# Reading a minibinder interface on a ThiJ/PfpI domain protein

The surface in question is a partly helical, partly looped patch on a ThiJ/PfpI domain protein from Thioalkalivibrio, where a small hydrophobic area sits among charged side chains. A 64-residue helical minibinder covers it. All structures and binding outcomes here are computed, and none is measured.

The target sequence: MSKTILMVVTSHGEIGDGHATGVWFDEFSVPYDRFRKAGFEIKVASPRGGPVPLDPKSLESNHPGPAAVAAQEALDDTIHLDEGMHHDAYAAIFFPGGHGTMFDLPENPHVQRLVAEFLENDKVVGAVCHGPACLVGAMLKDGSPAVKGRKVAAFTNSEEKAVQLDQAVPFLLQDRLAELGGEVETAEDWADHVVVDGKLVTGQNPQSSKSVADAIVRLLREAG

The starting binder: RRLTKRERKARALLRYVKRRNLALYRRLARLSQRKIAEFYERFVKEYDDADEFEEVVREYIREN

Computed backbone of the complex, before any changes:
Amino acid sequence: MSKTILMVVTSHGEIGDGHATGVWFDEFSVPYDRFRKAGFEIKVASPRGGPVPLDPKSLESNHPGPAAVAAQEALDDTIHLDEGMHHDAYAAIFFPGGHGTMFDLPENPHVQRLVAEFLENDKVVGAVCHGPACLVGAMLKDGSPAVKGRKVAAFTNSEEKAVQLDQAVPFLLQDRLAELGGEVETAEDWADHVVVDGKLVTGQNPQSSKSVADAIVRLLREAG
Amino acid sequence: RRLTKRERKARALLRYVKRRNLALYRRLARLSQRKIAEFYERFVKEYDDADEFEEVVREYIREN
Repeated sequence: MSKTILMVVTSHGEIGDGHATGVWFDEFSVPYDRFRKAGFEIKVASPRGGPVPLDPKSLESNHPGPAAVAAQEALDDTIHLDEGMHHDAYAAIFFPGGHGTMFDLPENPHVQRLVAEFLENDKVVGAVCHGPACLVGAMLKDGSPAVKGRKVAAFTNSEEKAVQLDQAVPFLLQDRLAELGGEVETAEDWADHVVVDGKLVTGQNPQSSKSVADAIVRLLREAG
Repeated sequence: RRLTKRERKARALLRYVKRRNLALYRRLARLSQRKIAEFYERFVKEYDDADEFEEVVREYIREN
């Protein structure tokens, strides 16, 4: 029985003509701290491995206490996501957001495979904000979209317009998940909002990061 | 390009302190990398409050 959570973060640090983006720090650091305090070991991977870009805006606010130092260290040396990673080594997989996810996660073959494997093997898949982009390209063995018929939260069209990036992303995440057959449940902008549908646990925005992590911990403790 | 474990720990602590308190960062950065990494190992997980943590950093600098 694995006590390891695989966290997968974006390697992509730029939108369009030089607008800096990357991992939204709190969406990594808060779940990272919650999972570790719950007794889980964490492996942190990214499409390219190595250090990953952080969205500069995610670093401007008050930051978590010194526990964030451990999160920053983990993000400086991520594992290269590759074909050797499989669902049976991990208790859960979790995708923090940041706009960078929209550019690398949907088409990454290892993300697609892992999401499908976790879901098909009744393993926990978590994501927050733009992290649900991990669902977009994932297909189950029967050829259907992994998100089809599942209830999810994700960064909403309204929130994307509020940050004025609705014309800069390759697609609106809320709309794309709905087009694939996902049942996107929305709350008001910036509300703490988590949707749990069996083993798929999704949060709407950065404000949902603690709640999505805690919901995952509850599911993993109930299974154990 | 891969940093050692010691290097990553020292870098992470220094980056955190630099973002919060440049003067404190400069004092901490004068310690050897080994001593900075040792501080990380002993203390980084023990404090939730940044001001308390910074006082522990100051005390460590005085002792080392």

At the outset, the binder's Leu13, Tyr40 and Val44 gather around the target's Val69, while Tyr16 and Phe53 meet the target's Pro66. Binder arginines pair with the target's Asp76 and Asp77. Each variant is built on the baseline, the best design up to that point, and compared with it.

1. Is the R20Y/D48E variant predicted to bind worse than the starting design? No, better. In the binder's first helix, Arg20 has no stable contact, whereas Tyr20 lies against the target's His63 and Pro64, rings that suit an aromatic partner. Glu48, in a binder loop, keeps the salt bridge Asp48 makes with the target's Lys37. The binder's Tyr16 also shifts from the target's Pro66 to Pro64, and its Ala50 reaches His63. Neither substitution can be credited alone, and both enter the baseline.

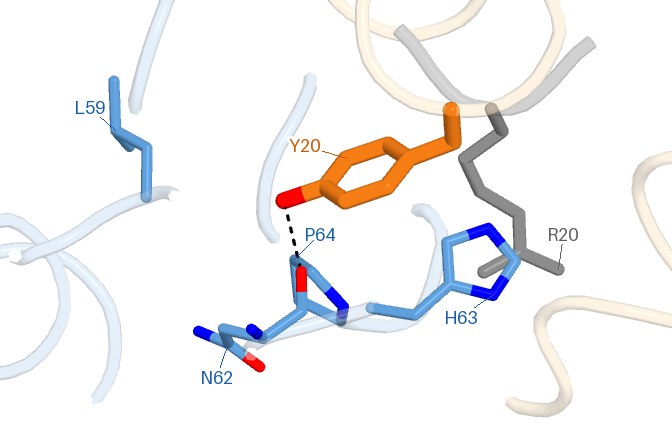
R20Y beside the target's Leu59, Asn62, His63 and Pro64, with the old side chain gray, the new one orange and target residues blue. Each close-up shows one of several predicted models, with close polar atoms joined by dashes; the text follows the consensus of the predictions, so the two can differ.

2. Is predicted complex formation favoured or disfavoured by R2H/Y20N? Strongly disfavoured. The model no longer places the binder with confidence. Losing the binder's Arg2 salt bridge to the target's Asp77 could matter, as could losing the ring against His63 and Pro64, but the two cannot be separated.

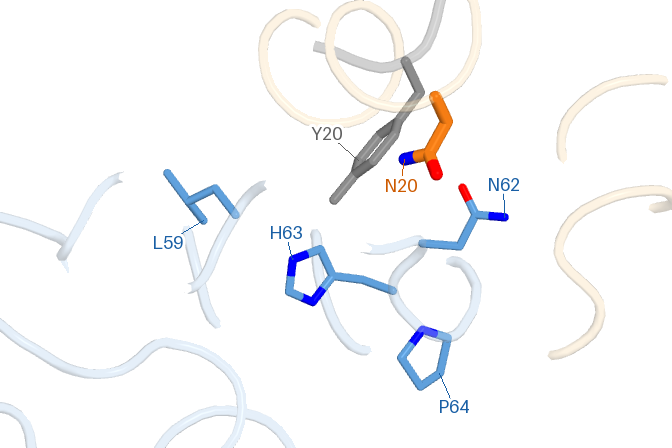
Y20N near the target's His63 and Pro64.

3. How does the V57I variant compare with the baseline? It is predicted to bind much more tightly. Neither valine nor isoleucine at this position in the fourth helix makes lasting contact with the target. Elsewhere, the binder's Arg19 gains a hydrogen bond to the target's Gln72, and its Phe53 reaches Val69. The extra methylene may adjust the binder's own packing, an indirect effect. Ile57 is carried forward.

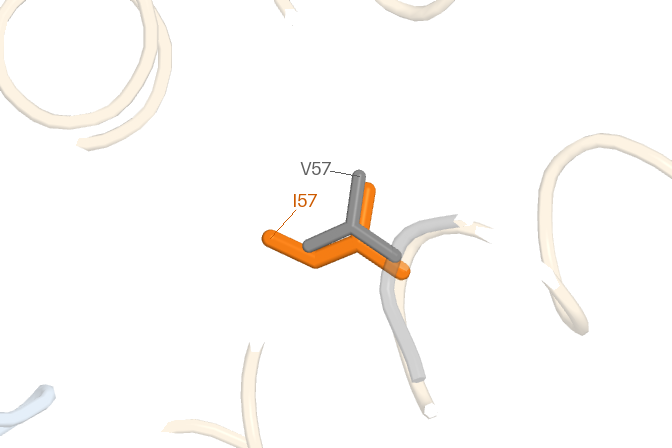
V57I, with no target residue close enough to draw.

4. Would the E48L variant be expected to bind less well than the baseline? Yes, far less well. Leucine gives up the salt bridge to the target's Lys37 and settles against Pro66. The binder's Tyr16, Tyr20 and Ala50 all lose the target's His63. New contacts from the binder's Val44 and Tyr47 apparently cannot compensate.

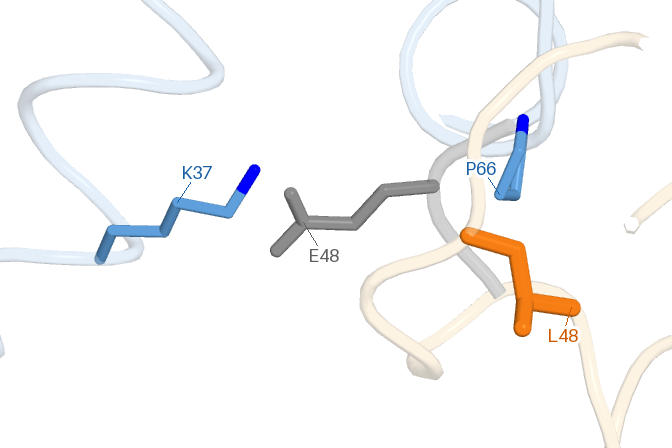
E48L with the target's Lys37 and Pro66.

5. Where does the L13M variant land in predicted binding? Far below the baseline. Both side chains touch the target's Val69 from the first helix, but the binder loses the Arg19 and Phe53 contacts that arrived with Ile57. Branched leucine may brace this region better than flexible methionine.

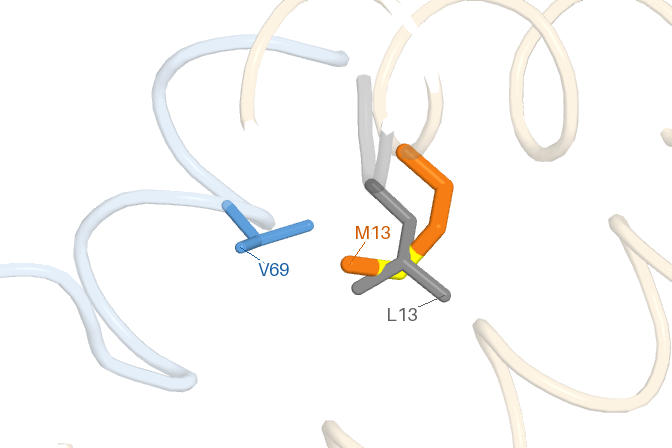
L13M beside the target's Val69.

6. True or false: with E48Y, the binder is no longer predicted to bind as well as the baseline. True, by a wide margin. Like leucine, tyrosine trades the target's Lys37 for Pro66. An unfavourable approach between the binder's Lys45 and the target's Arg36 disappears, yet that does not rescue it. Two different uncharged replacements now suggest that the acid matters.

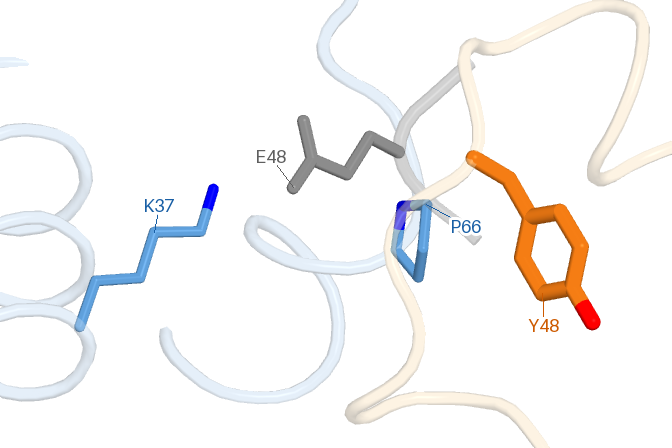
E48Y with the target's Lys37 and Pro66.

7. Is the F53N variant going to bind worse in the model? Yes, much worse. Phe53, in the binder's fourth helix, spans the target's Pro66 and Val69, and with asparagine no reliable arrangement emerges. A small polar amide is probably a poor cover for these nonpolar side chains.

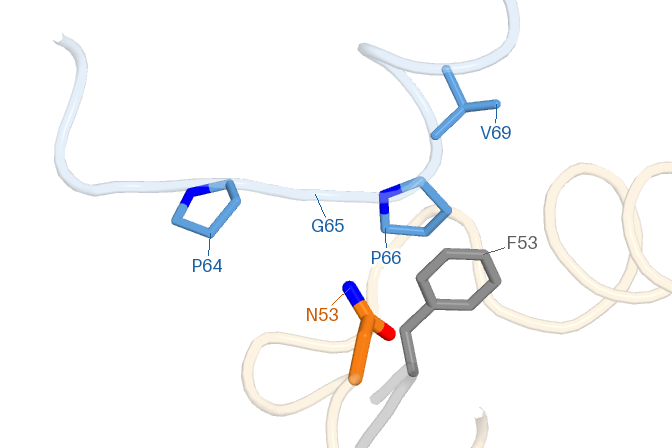
F53N near the target's Pro64, Gly65, Pro66 and Val69.

8. Does A12F favour or disfavour the modelled complex? It heavily disfavours it. Ala12, in the binder's first helix, sits against the target's Gln72 and Glu73. With phenylalanine the binder's position becomes uncertain, plausibly because the ring has no room between the helices.

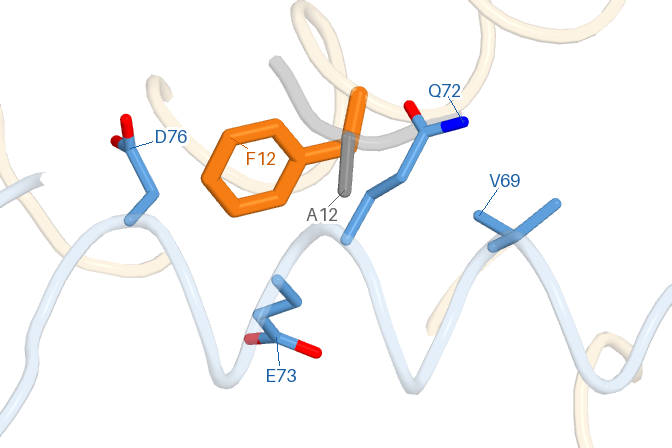
A12F facing the target's Val69, Gln72, Glu73 and Asp76.

9. How is the R19M variant expected to bind relative to the baseline? Much more weakly. Methionine preserves this first-helix position's contact with the target's Leu59 but loses the hydrogen bond to Gln72. Arginine may suit the spot because it offers both a long hydrocarbon stem and a polar tip.

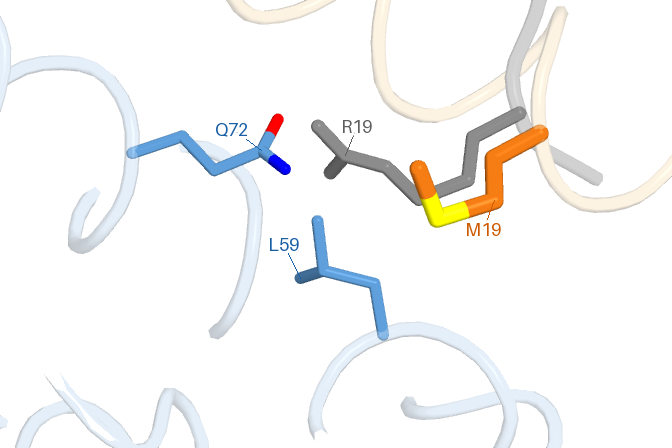
R19M with the target's Leu59 and Gln72.

10. Would the R2H/R19H variant bind less well, according to the prediction? Yes, far less well. His2, near the binder's N-terminus, only grazes the target's Asp77, and His19 scarcely reaches Leu59. Histidine is shorter than arginine and mostly neutral, which could hurt at either position. A new salt bridge from the binder's Arg11 to the target's Asp76 does not make up the difference.

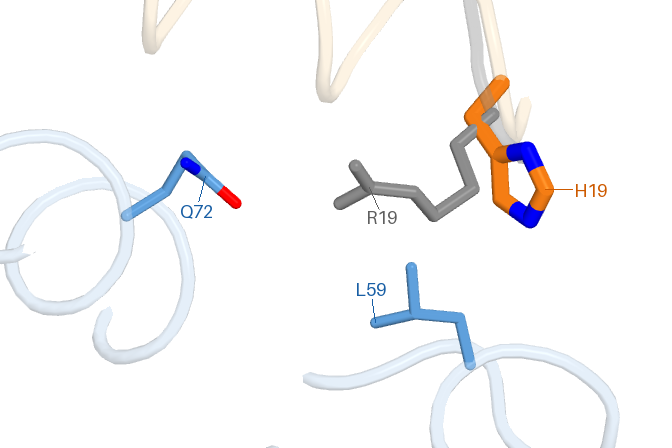
R19H with the target's Leu59 and Gln72.

11. Where does the prediction put the A12T variant? Far below the baseline. The snug contact with the target's Gln72 and Glu73 again gives way to an uncertain placement. Threonine is only modestly larger than alanine, so space here seems tight, though its branching is also less comfortable in a helix.

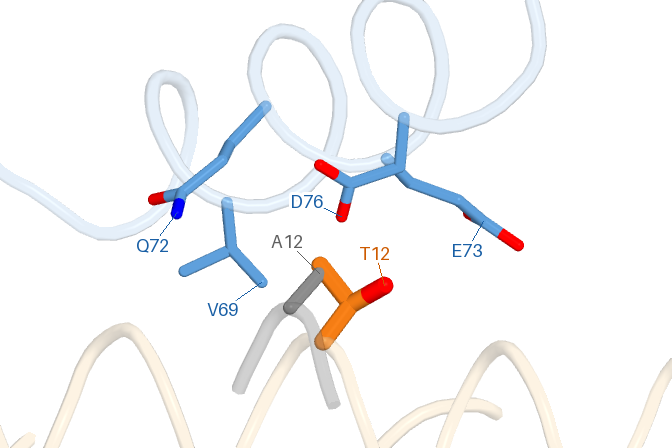
A12T facing the target's Val69, Gln72, Glu73 and Asp76.

12. True or false: K45Y leaves the binder with weaker predicted binding than the baseline. False; it is expected to bind better. Lys45, in the binder's third helix, holds a positive charge near the target's Arg36. Tyrosine removes that repulsion and rests against both Arg36 and Ala70, which likely explains the gain. The binder's Arg8 adds a salt bridge to the target's Glu73. Its Arg19 loses the hydrogen bond to Gln72, so that bond alone may not explain the R19M result. Tyr45 joins the baseline.

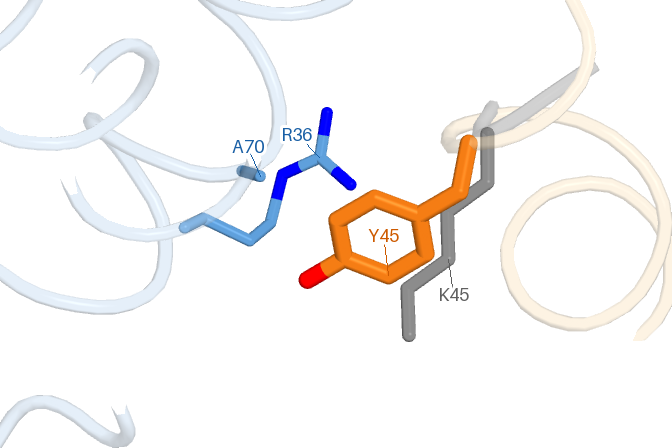
K45Y with the target's Arg36 and Ala70.

13. Is the Q33P variant predicted to bind worse? No, about equally. This third-helix position has no persistent target contact with either residue. The binder's Arg15 picks up the target's Gln72, while its Arg8 loses the bridge to Glu73. Proline often disrupts helices but seems tolerated here. The baseline keeps Gln33.

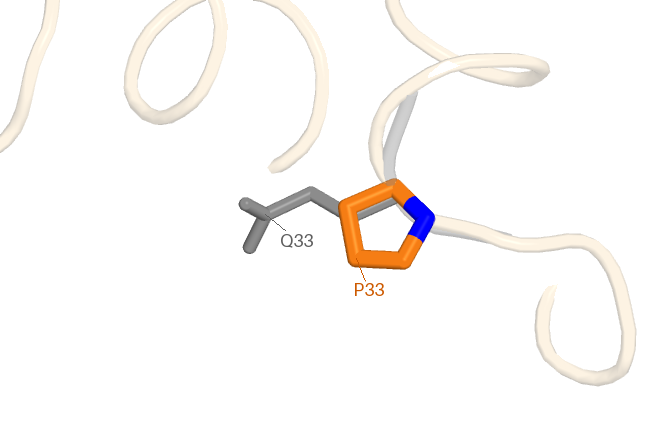
Q33P, with no target residue near enough to show.

14. Is computed complex formation favoured or disfavoured by V56A? Neither; it is essentially unaffected. Both valine and alanine at this fourth-helix position stay clear of the target. The binder's Tyr40 and Val44 gain contacts with the target's Ala70 and Pro66, respectively, to no evident benefit. Val56 stays.

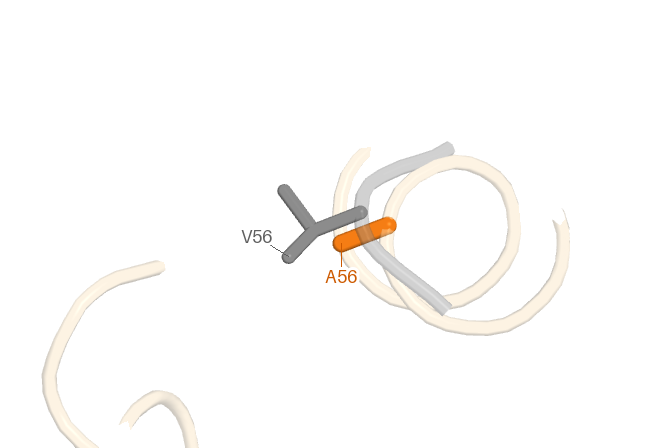
V56A, with no target residue within drawing range.

15. How does the E48Y/A50N variant fare against the baseline? It is predicted to bind far more weakly. Asn50, in the fourth helix, adds a hydrogen bond to the target's His63, but the binder's Tyr16 and Glu54 lose that residue. Tyr48 forfeits the salt bridge to the target's Lys37 and only brushes Pro66. E48Y was already costly alone, so this says little about Asn50.

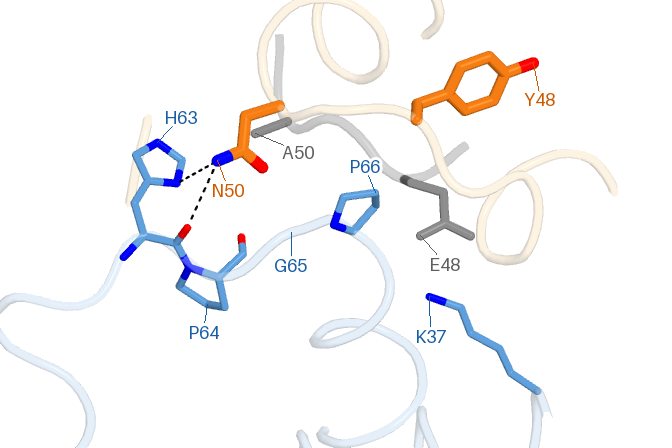
E48Y/A50N with the target's Lys37, His63, Pro64, Gly65 and Pro66.

16. Would the Y45L/A50E variant bind less well in the model? Yes, much less well. Leu45 hardly reaches the target's Arg36 and Ala70, and Glu50 contacts Pro64 instead of His63. The binder's Tyr16 loses its packing against both loop residues and moves its hydrogen bond from the backbone of Pro64 to that of His63. Either substitution could be responsible.

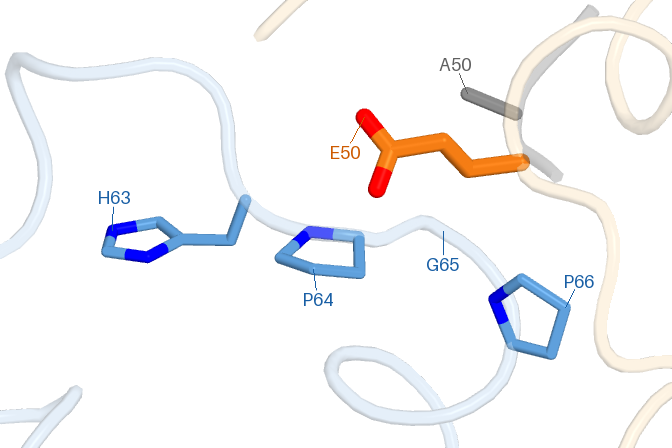
A50E beside the target's His63, Pro64, Gly65 and Pro66.

17. Where does the K9H/Y45E variant land in predicted binding? Far below the baseline. Position 9, in the binder's first helix, only skims the target's Glu73 before and after. Glu45 forms a salt bridge with the target's Arg36 but gives up tyrosine's packing, and the binder's Arg8 loses the target's Asp77. Charge pairing may be worth less than the ring here, although His9 could share the blame.

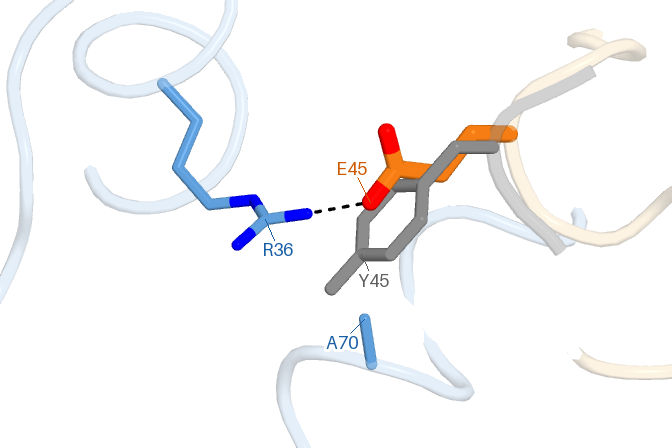
Y45E with the target's Arg36 and Ala70.

The best design overall is the baseline from variant 12, carrying R20Y/K45Y/D48E/V57I. It is predicted to bind far better than the start, with a confidently modelled interface.

Its sequence: RRLTKRERKARALLRYVKRYNLALYRRLARLSQRKIAEFYERFVYEYEDADEFEEVIREYIREN

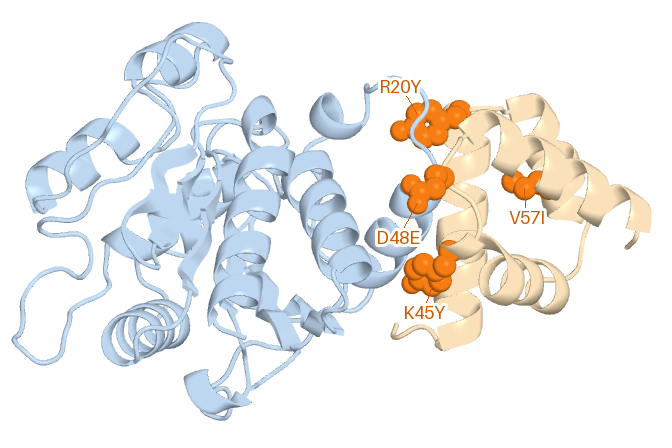
The final complex, with the target pale blue, the binder pale orange and side chains that differ from the start as orange spheres.

The predictions favour a nonpolar centre over the target's Val69 and Pro66, supplied by the binder's Leu13, Tyr40, Val44 and Phe53, with Ile57 apparently helping from behind. Binder position 12 does best as a small alanine. Aromatic rings suit the flanks: Tyr16 and Tyr20 against the target's His63 and Pro64, and Tyr45 against its Arg36 and Ala70.

Around the rim, the predictions favour an acid at binder position 48 for the target's Lys37 and an arginine at 19 beside its Leu59. The best design also keeps Arg2, Arg8 and Arg15 facing the target's Glu73, Asp76 and Asp77. The things to avoid are extra bulk at binder position 12, methionine at 13 or 19, a small polar residue at 53, an uncharged one at 48, and a positive charge beside the target's Arg36.